The target was peptide chain release factor 1 from Planctomycetota.

Target sequence: MTSGSPDAPSESPAQLRRRLDLDDDRLRGECVVHTHRTGGPGGQHRNKTESAVRLFHRASGLTVTGEERRSQHQNAANALLRLREAIAVQFRSPLAERCVWPEGVHIRDRKLRVSESNAGFYHALGLALDALAAFRGVPQDAAAWLGVSTSSLARFLADHPKAWREANRIREEHGLPPLKV

Starting minibinder sequence: LSELIERLREKLEEPGPEAFASAGDLVSAVFDEDGIDPSALSSEDRFAIRRAAVEARLRLRRRAAR

In silico complex, binder last:
Amino acid sequence: MTSGSPDAPSESPAQLRRRLDLDDDRLRGECVVHTHRTGGPGGQHRNKTESAVRLFHRASGLTVTGEERRSQHQNAANALLRLREAIAVQFRSPLAERCVWPEGVHIRDRKLRVSESNAGFYHALGLALDALAAFRGVPQDAAAWLGVSTSSLARFLADHPKAWREANRIREEHGLPPLKV
Amino acid sequence: LSELIERLREKLEEPGPEAFASAGDLVSAVFDEDGIDPSALSSEDRFAIRRAAVEARLRLRRRAAR
């Protein structure tokens, strides 16, 4: 990651991806927070208090929401997780020569199994997509670099719909059919 | 195994390492040159060889980008 333009109106994808390193307080501090009553797209019209939360992340321009809980606090927490997911999915970072998994993520038997509750989950999600992109959508090469089996990489991506969609967008860019599980 | 990894590195030092469409093509070329039947290797050895090949290609890509 090389940012020679701190004054630029936008940052590089790699710089934006490093926002996953921020704790919740610092990441929320980069957002504009709005609250509103539920009733946005999707037909959730109920007479509830203003518990829905929208986060606008200034640096990336991403907007995410949390609307499904009665608590504004819980909806804000959910929105922040959705922001982390969006950052991991949308912004590629260049690969190092060797894969280094985030703290708390442990690969055993070449299986990519990381719970969404793991602190390293969104870093792992981003690394999986970085590898797929760097190897032009070829999952065997991506999985080899990651130190995991091809089938577990495909399953991991398939278990996370937004990541699955991005993986197949990457493959489409290279003229390849969608991944199979 | 270490001899095969070293030969992968030698293959990448030859002109045109980008001619291989994938790490698998590179590995296949080395196996053919040395007369190695890939089915004679364990799945773990084949995985390690492919991993070494993708790492080496990234190393060359990074050097070329300088």

All structures and effects on binding described here were computed, not measured.

The first mutant changed S to D at position 43 and R to Q at position 51, both on the binder's third helix. S43 had grazed the target's R110, while R51 had rested on target A144 and hydrogen-bonded to its backbone. The predicted effect on binding was favorable, and this became the template, the design on which further mutations were made. D43 still only grazed R110, and Q51 kept both interactions with A144, so the contacts did not explain the gain.

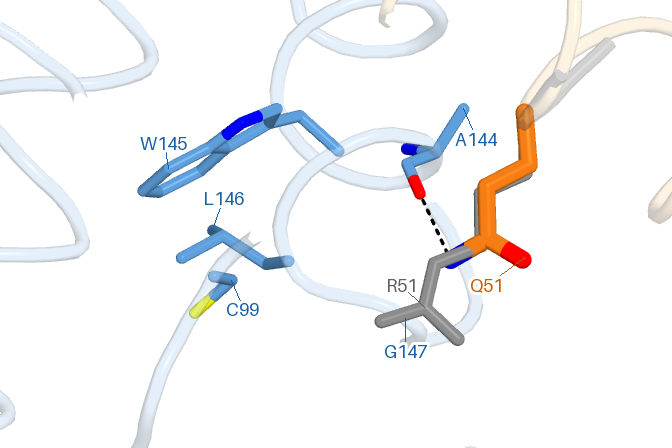
R to Q at position 51, with the old side chain gray, the new one orange, and target residues, including A144 and W145, blue. Only one of the repeated predictions is pictured each time, with dashes for its possible hydrogen bonds; a bond that most other predictions lack is treated as absent in the text.

Next came R to P at position 50, where the arginine had lain against target Q140 and A144 and formed a salt bridge with D141. The modelled interaction lost strength against the template, which was kept. The binder adopted a different pose, with P50 against target G61 and L62. Proline probably disturbed the third helix, besides removing the salt bridge.

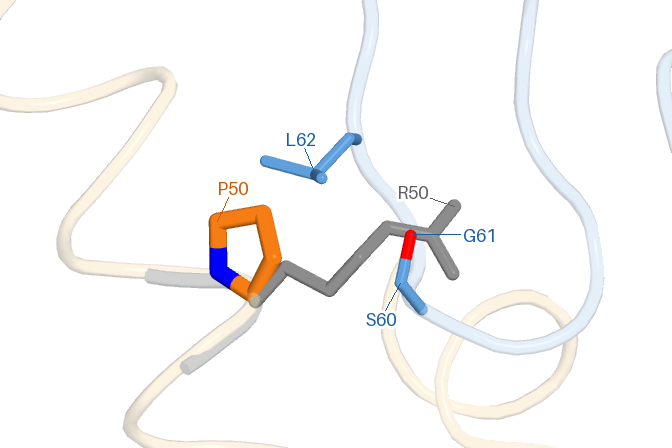
R to P at position 50, with the old binder laid onto the new pose beside target S60, G61 and L62.

Three mutations were then combined: L to V at position 8, E to R at 55 and R to F at 61. L8, on the first helix, had no lasting target contact. On the third, E55 had formed a salt bridge with target R98, and R61 a hydrogen bond to the backbone of target A134. The model suggested that the set enhanced recognition of the target, and it became the template. V8 stayed out of the interface, R55 lay against target E97 and R98 despite sharing the latter's charge, and F61 settled on target R136. Binder D43 gained a salt bridge to target R110, while contacts from F47, L58 and R59 to target V148, W145 and E97, respectively, were lost. The new packing and salt bridge may have outweighed the losses, but no single mutation could be credited.

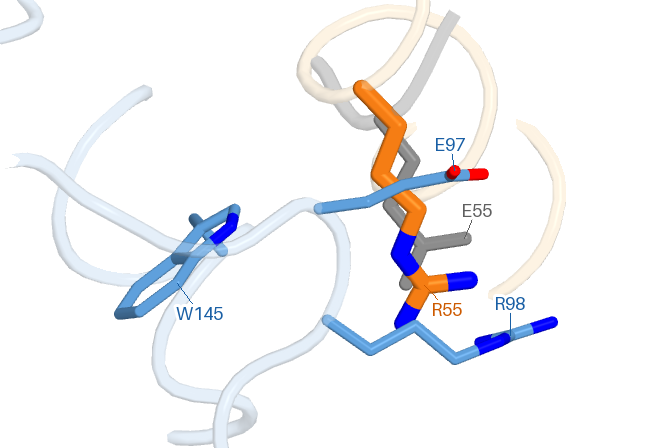
E to R at position 55, with target E97, R98 and W145.

Another mutant changed F to Y at position 47, on the third helix, where the ring had sat against target R110, A144 and G147. Predicted binding weakened sharply, and F47 stayed. Tyrosine kept those neighbors and added a hydrogen bond to the backbone of target V148, but binder D43 lost its salt bridge to R110. Accommodating the hydroxyl may have shifted this end of the helix.

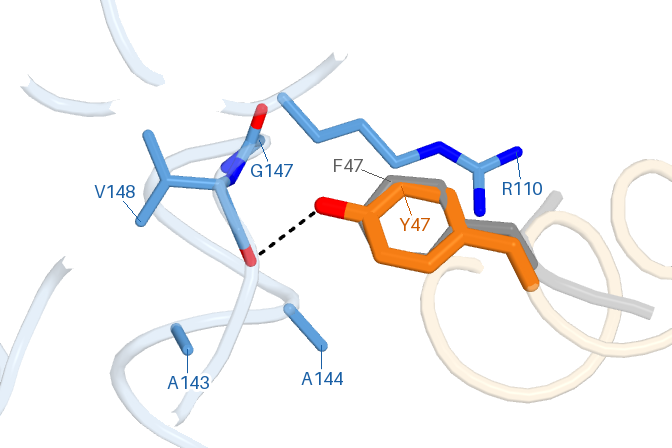
F to Y at position 47, with target R110, A144, G147 and V148.

R to M at position 55 replaced the arginine lying along target E97 and R98. When evaluated, it hurt computed binding and was dropped. Methionine only brushed target E97, R98 and W145, although binder F47 regained its contact with target V148. Relieving the repulsion from R98 apparently did not repay the lost packing.

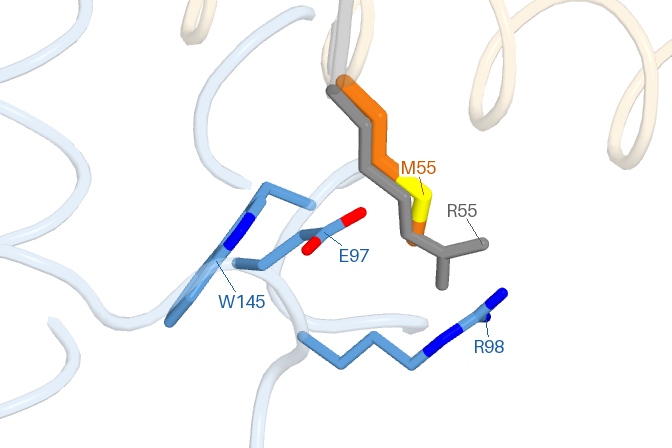
R to M at position 55, with target E97, R98 and W145.

The same arginine, beside target E97 and R98, was replaced again by R to K at position 55. In a word, the prediction was worse, and R55 remained. Lysine made only a glancing contact with E97. Positive charge alone thus seemed insufficient, and arginine's reach and broad guanidinium group may have supplied packing that neither lysine nor methionine could.

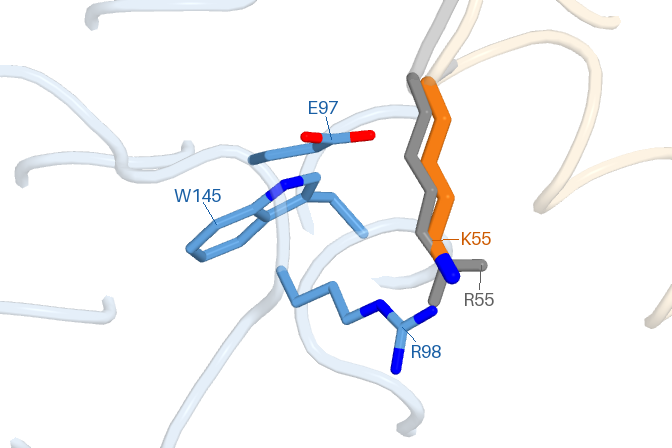
R to K at position 55, with target E97, R98 and W145.

On the second helix, G to N at position 24 added a side chain where glycine had just reached target D141. The predicted effect on binding was essentially null, and the template was unchanged. Asparagine skimmed target Q140 and D141, presumably too lightly to matter.

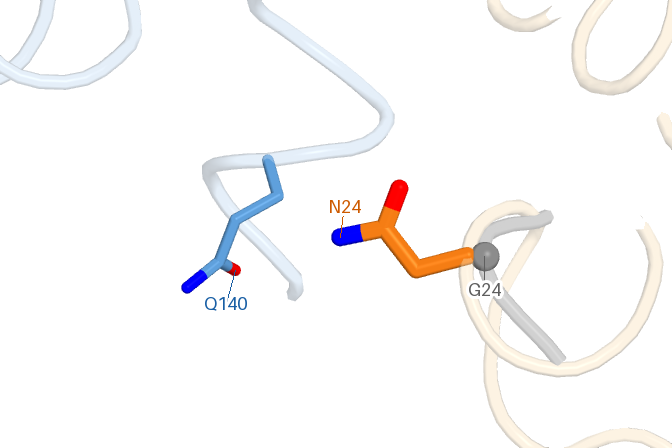
G to N at position 24, with target Q140.

V to W at position 54 altered the middle of the third helix, where valine had nestled among target F135, D141, A144 and W145. The modelled interaction lost a great deal of strength against the template, and the mutant was discarded. The binder could no longer be placed reliably on the target. Most likely the indole was too large for such an enclosed site.

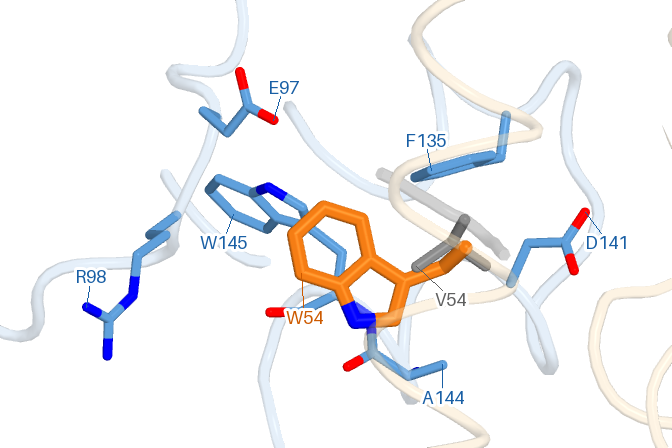
V to W at position 54, with target F135, D141, A144 and W145.

V to A at position 54 then shortened the side chain facing those same target residues. The model suggested that this enhanced recognition, and A54 entered the template. Of the four, alanine retained only F135, and binder F47 lost its contact with target A144. The contacts alone did not explain the gain, though the tryptophan result fitted the idea that even valine had crowded this site.

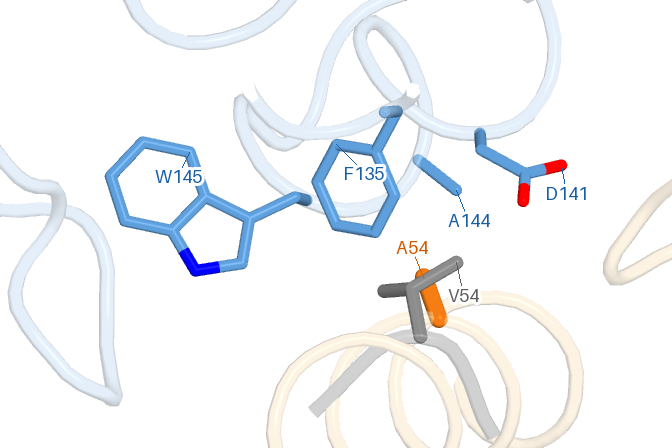
V to A at position 54, with target F135, D141, A144 and W145.

R to L at position 50 followed. By this stage the arginine only grazed target Q140 and A144, and no longer paired with D141. With this mutation, predicted binding improved, and it was carried forward. Leucine sat properly against both Q140 and A144, suggesting that a compact nonpolar side chain suited this patch better than a long, charged one that had lost its partner.

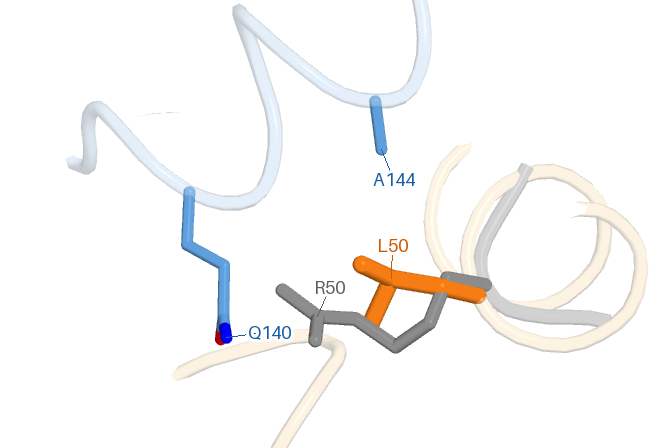
R to L at position 50, with target Q140 and A144.

The next mutant paired L to R at position 50 with F to Y at position 61. L50 had contacted target Q140 and A144, and F61 target F135 and R136. On evaluation, the pair hurt computed binding and was not kept. R50 hardly reached A144, Y61 kept the same partners as phenylalanine, and the backbone of binder G24 lost a hydrogen bond to target Q140. Giving up leucine was the likelier cause, although tyrosine was not tested alone.

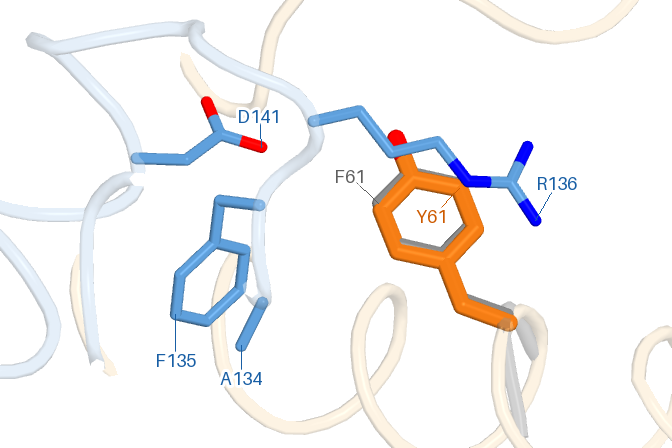
F to Y at position 61, with target A134, F135, R136 and D141.

L to V at position 1 and A to G at 21, both in loops, were tried with F to L at 61. L1 had no persistent target contact, A21 had brushed target V138, and F61 had lain on target F135 and R136. The one-word verdict on predicted binding was worse, so the template stood. The loop positions behaved as before, and L61 kept its neighbors while adding a backbone hydrogen bond to R136. However, binder S22 and G24 lost their hydrogen bonds to target Q140, and A54 lost a contact it had regained with target D141. Either a more flexible loop or the missing ring could have been responsible.

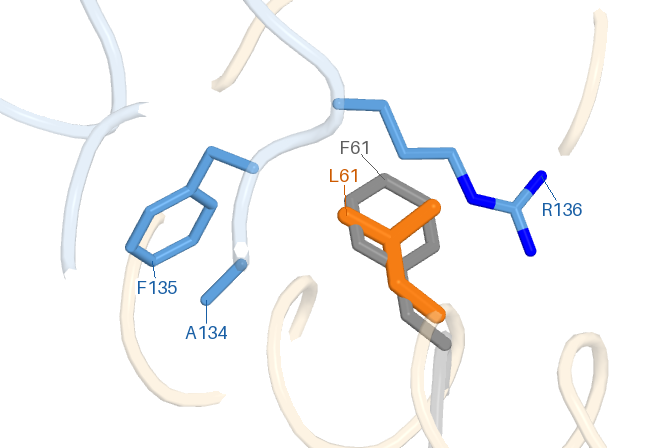
F to L at position 61, with target A134, F135 and R136.

Another combination made P to E at position 15, G to P at 24 and I to V at 36. Neither P15, in the first helix, nor I36, in a loop, had steadily touched the target, whereas the G24 backbone had hydrogen-bonded to target Q140. The computed effect on binding was favorable, and all three joined the template. E15 and V36 remained outside the interface, and P24 rested against Q140 in place of the hydrogen bond. Binder S22 also lost its bond to Q140, but E18 gained a salt bridge to target R136. Proline may have stiffened the start of the second helix, though the mutations' contributions could not be separated.

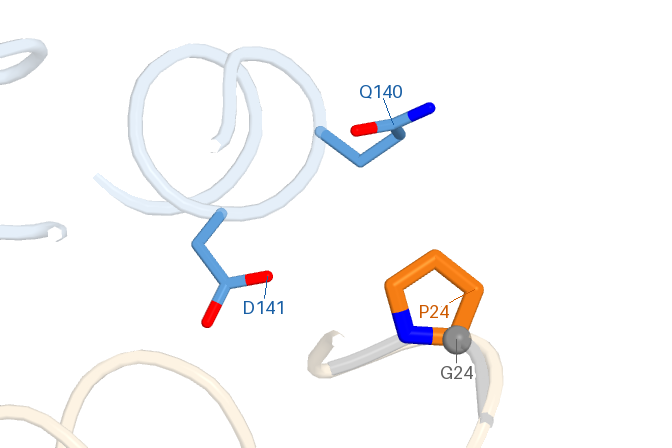
G to P at position 24, with target Q140 and D141.

Back on the third helix, Q to I at position 51 accompanied L to Y at 58. Q51 had leaned on target A144 and hydrogen-bonded to its backbone, and L58 had fitted against target L95 and F135. The modelled interaction was far weaker than the template's, and both mutations were dropped. I51 only skimmed A144. Y58 kept leucine's partners, reached target A134 and hydrogen-bonded to the L95 backbone, while binder R62 lost its own bond to that backbone. Isoleucine's inability to replace glutamine's hydrogen bond, tyrosine's bulk, or both may have been to blame.

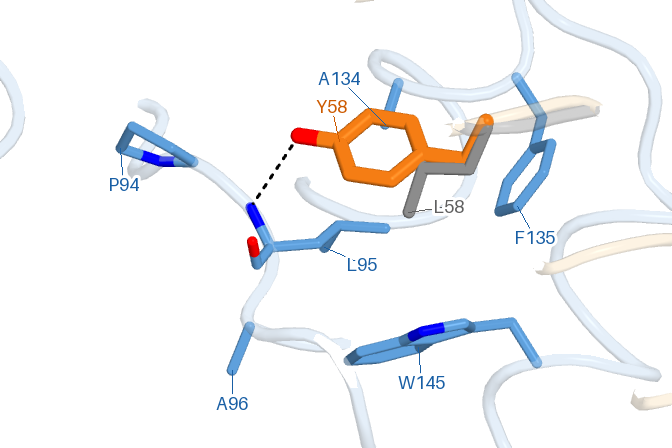
L to Y at position 58, with target L95, A134, F135 and W145.

P to E at position 24 was then combined with A to V at 54 and L to F at 58. On the target, P24 had touched Q140, A54 had touched F135 and D141, and L58 had touched L95 and F135. The model suggested that the set severely hindered recognition, and it was set aside. Each new residue kept those partners, V54 added target W145, and binder F47 regained target A144, but F61 came away from target F135. Extra bulk at 54 and 58 plausibly crowded the region around F135, though losing the proline may also have mattered.

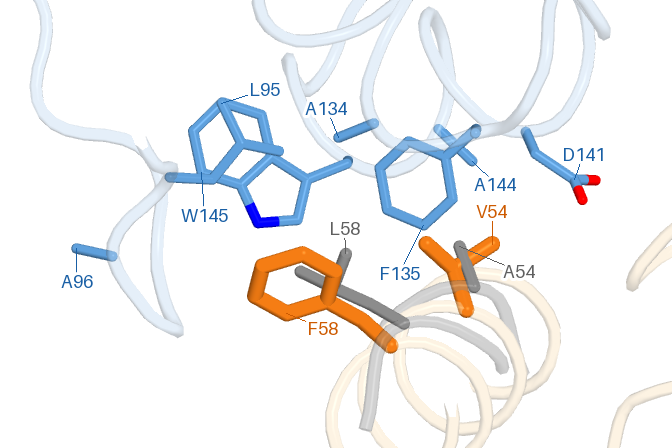
L to F at position 58 and A to V at position 54, with target L95, F135, D141 and W145.

A to Q at position 64 lengthened a residue near the end of the third helix that had lightly touched target R136. Predicted binding held about steady, and the template kept alanine. Glutamine hydrogen-bonded to R136, but a bond at the edge of an interface competes with water and probably added little.

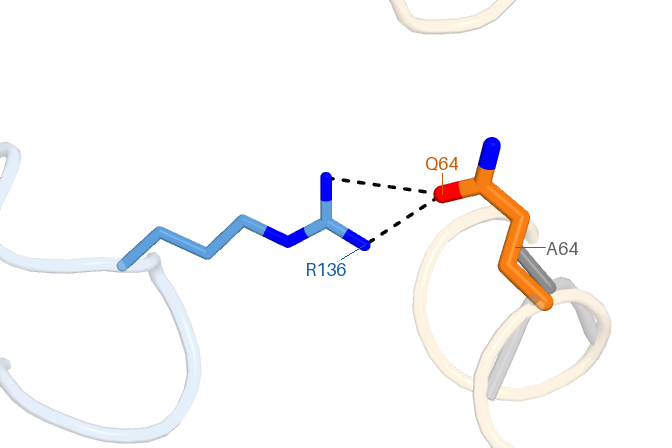
A to Q at position 64, with target R136.

The best design overall was therefore the template that had acquired E15, P24 and V36, on top of V8, D43, L50, Q51, A54, R55 and F61. It was predicted to bind far better than the starting design, with a confidently modelled interface.

Final sequence: LSELIERVREKLEEEGPEAFASAPDLVSAVFDEDGVDPSALSDEDRFAILQAAARARLRLFRRAAR

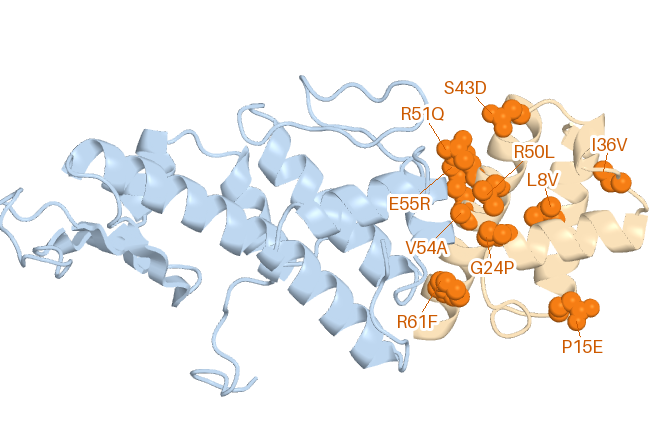
The final complex, with the target pale blue, the binder pale orange, and side chains that differ from the start as orange spheres.

Taken together, the predictions favored a binder whose third helix presented a closely fitted, largely nonpolar face: F47 against target R110 and G147, L50 against A144, A54 against F135 and D141, L58 against L95 and F135, and F61 against F135 and R136. Single mutations supported phenylalanine over tyrosine at 47, leucine at 50, a very small side chain at 54, and arginine over methionine or lysine at 55. The preferences for a hydrogen-bond donor at 51, leucine at 58, phenylalanine at 61 and proline at 24 were less certain, because they came from combined mutations.

Around that face, the favored design made salt bridges from binder E18, D43, R57 and R59 to target R136, R110, D141 and E97, respectively. Binder Q51 and R62 hydrogen-bonded to the target backbone at A144 and L95, while the second helix met target D141 through the A23 backbone and Q140 through P24. The predictions argued against proline at 50, a hydroxyl on the ring at 47, and bulk at 54 or, probably, 58, even where the larger residue offered an extra contact.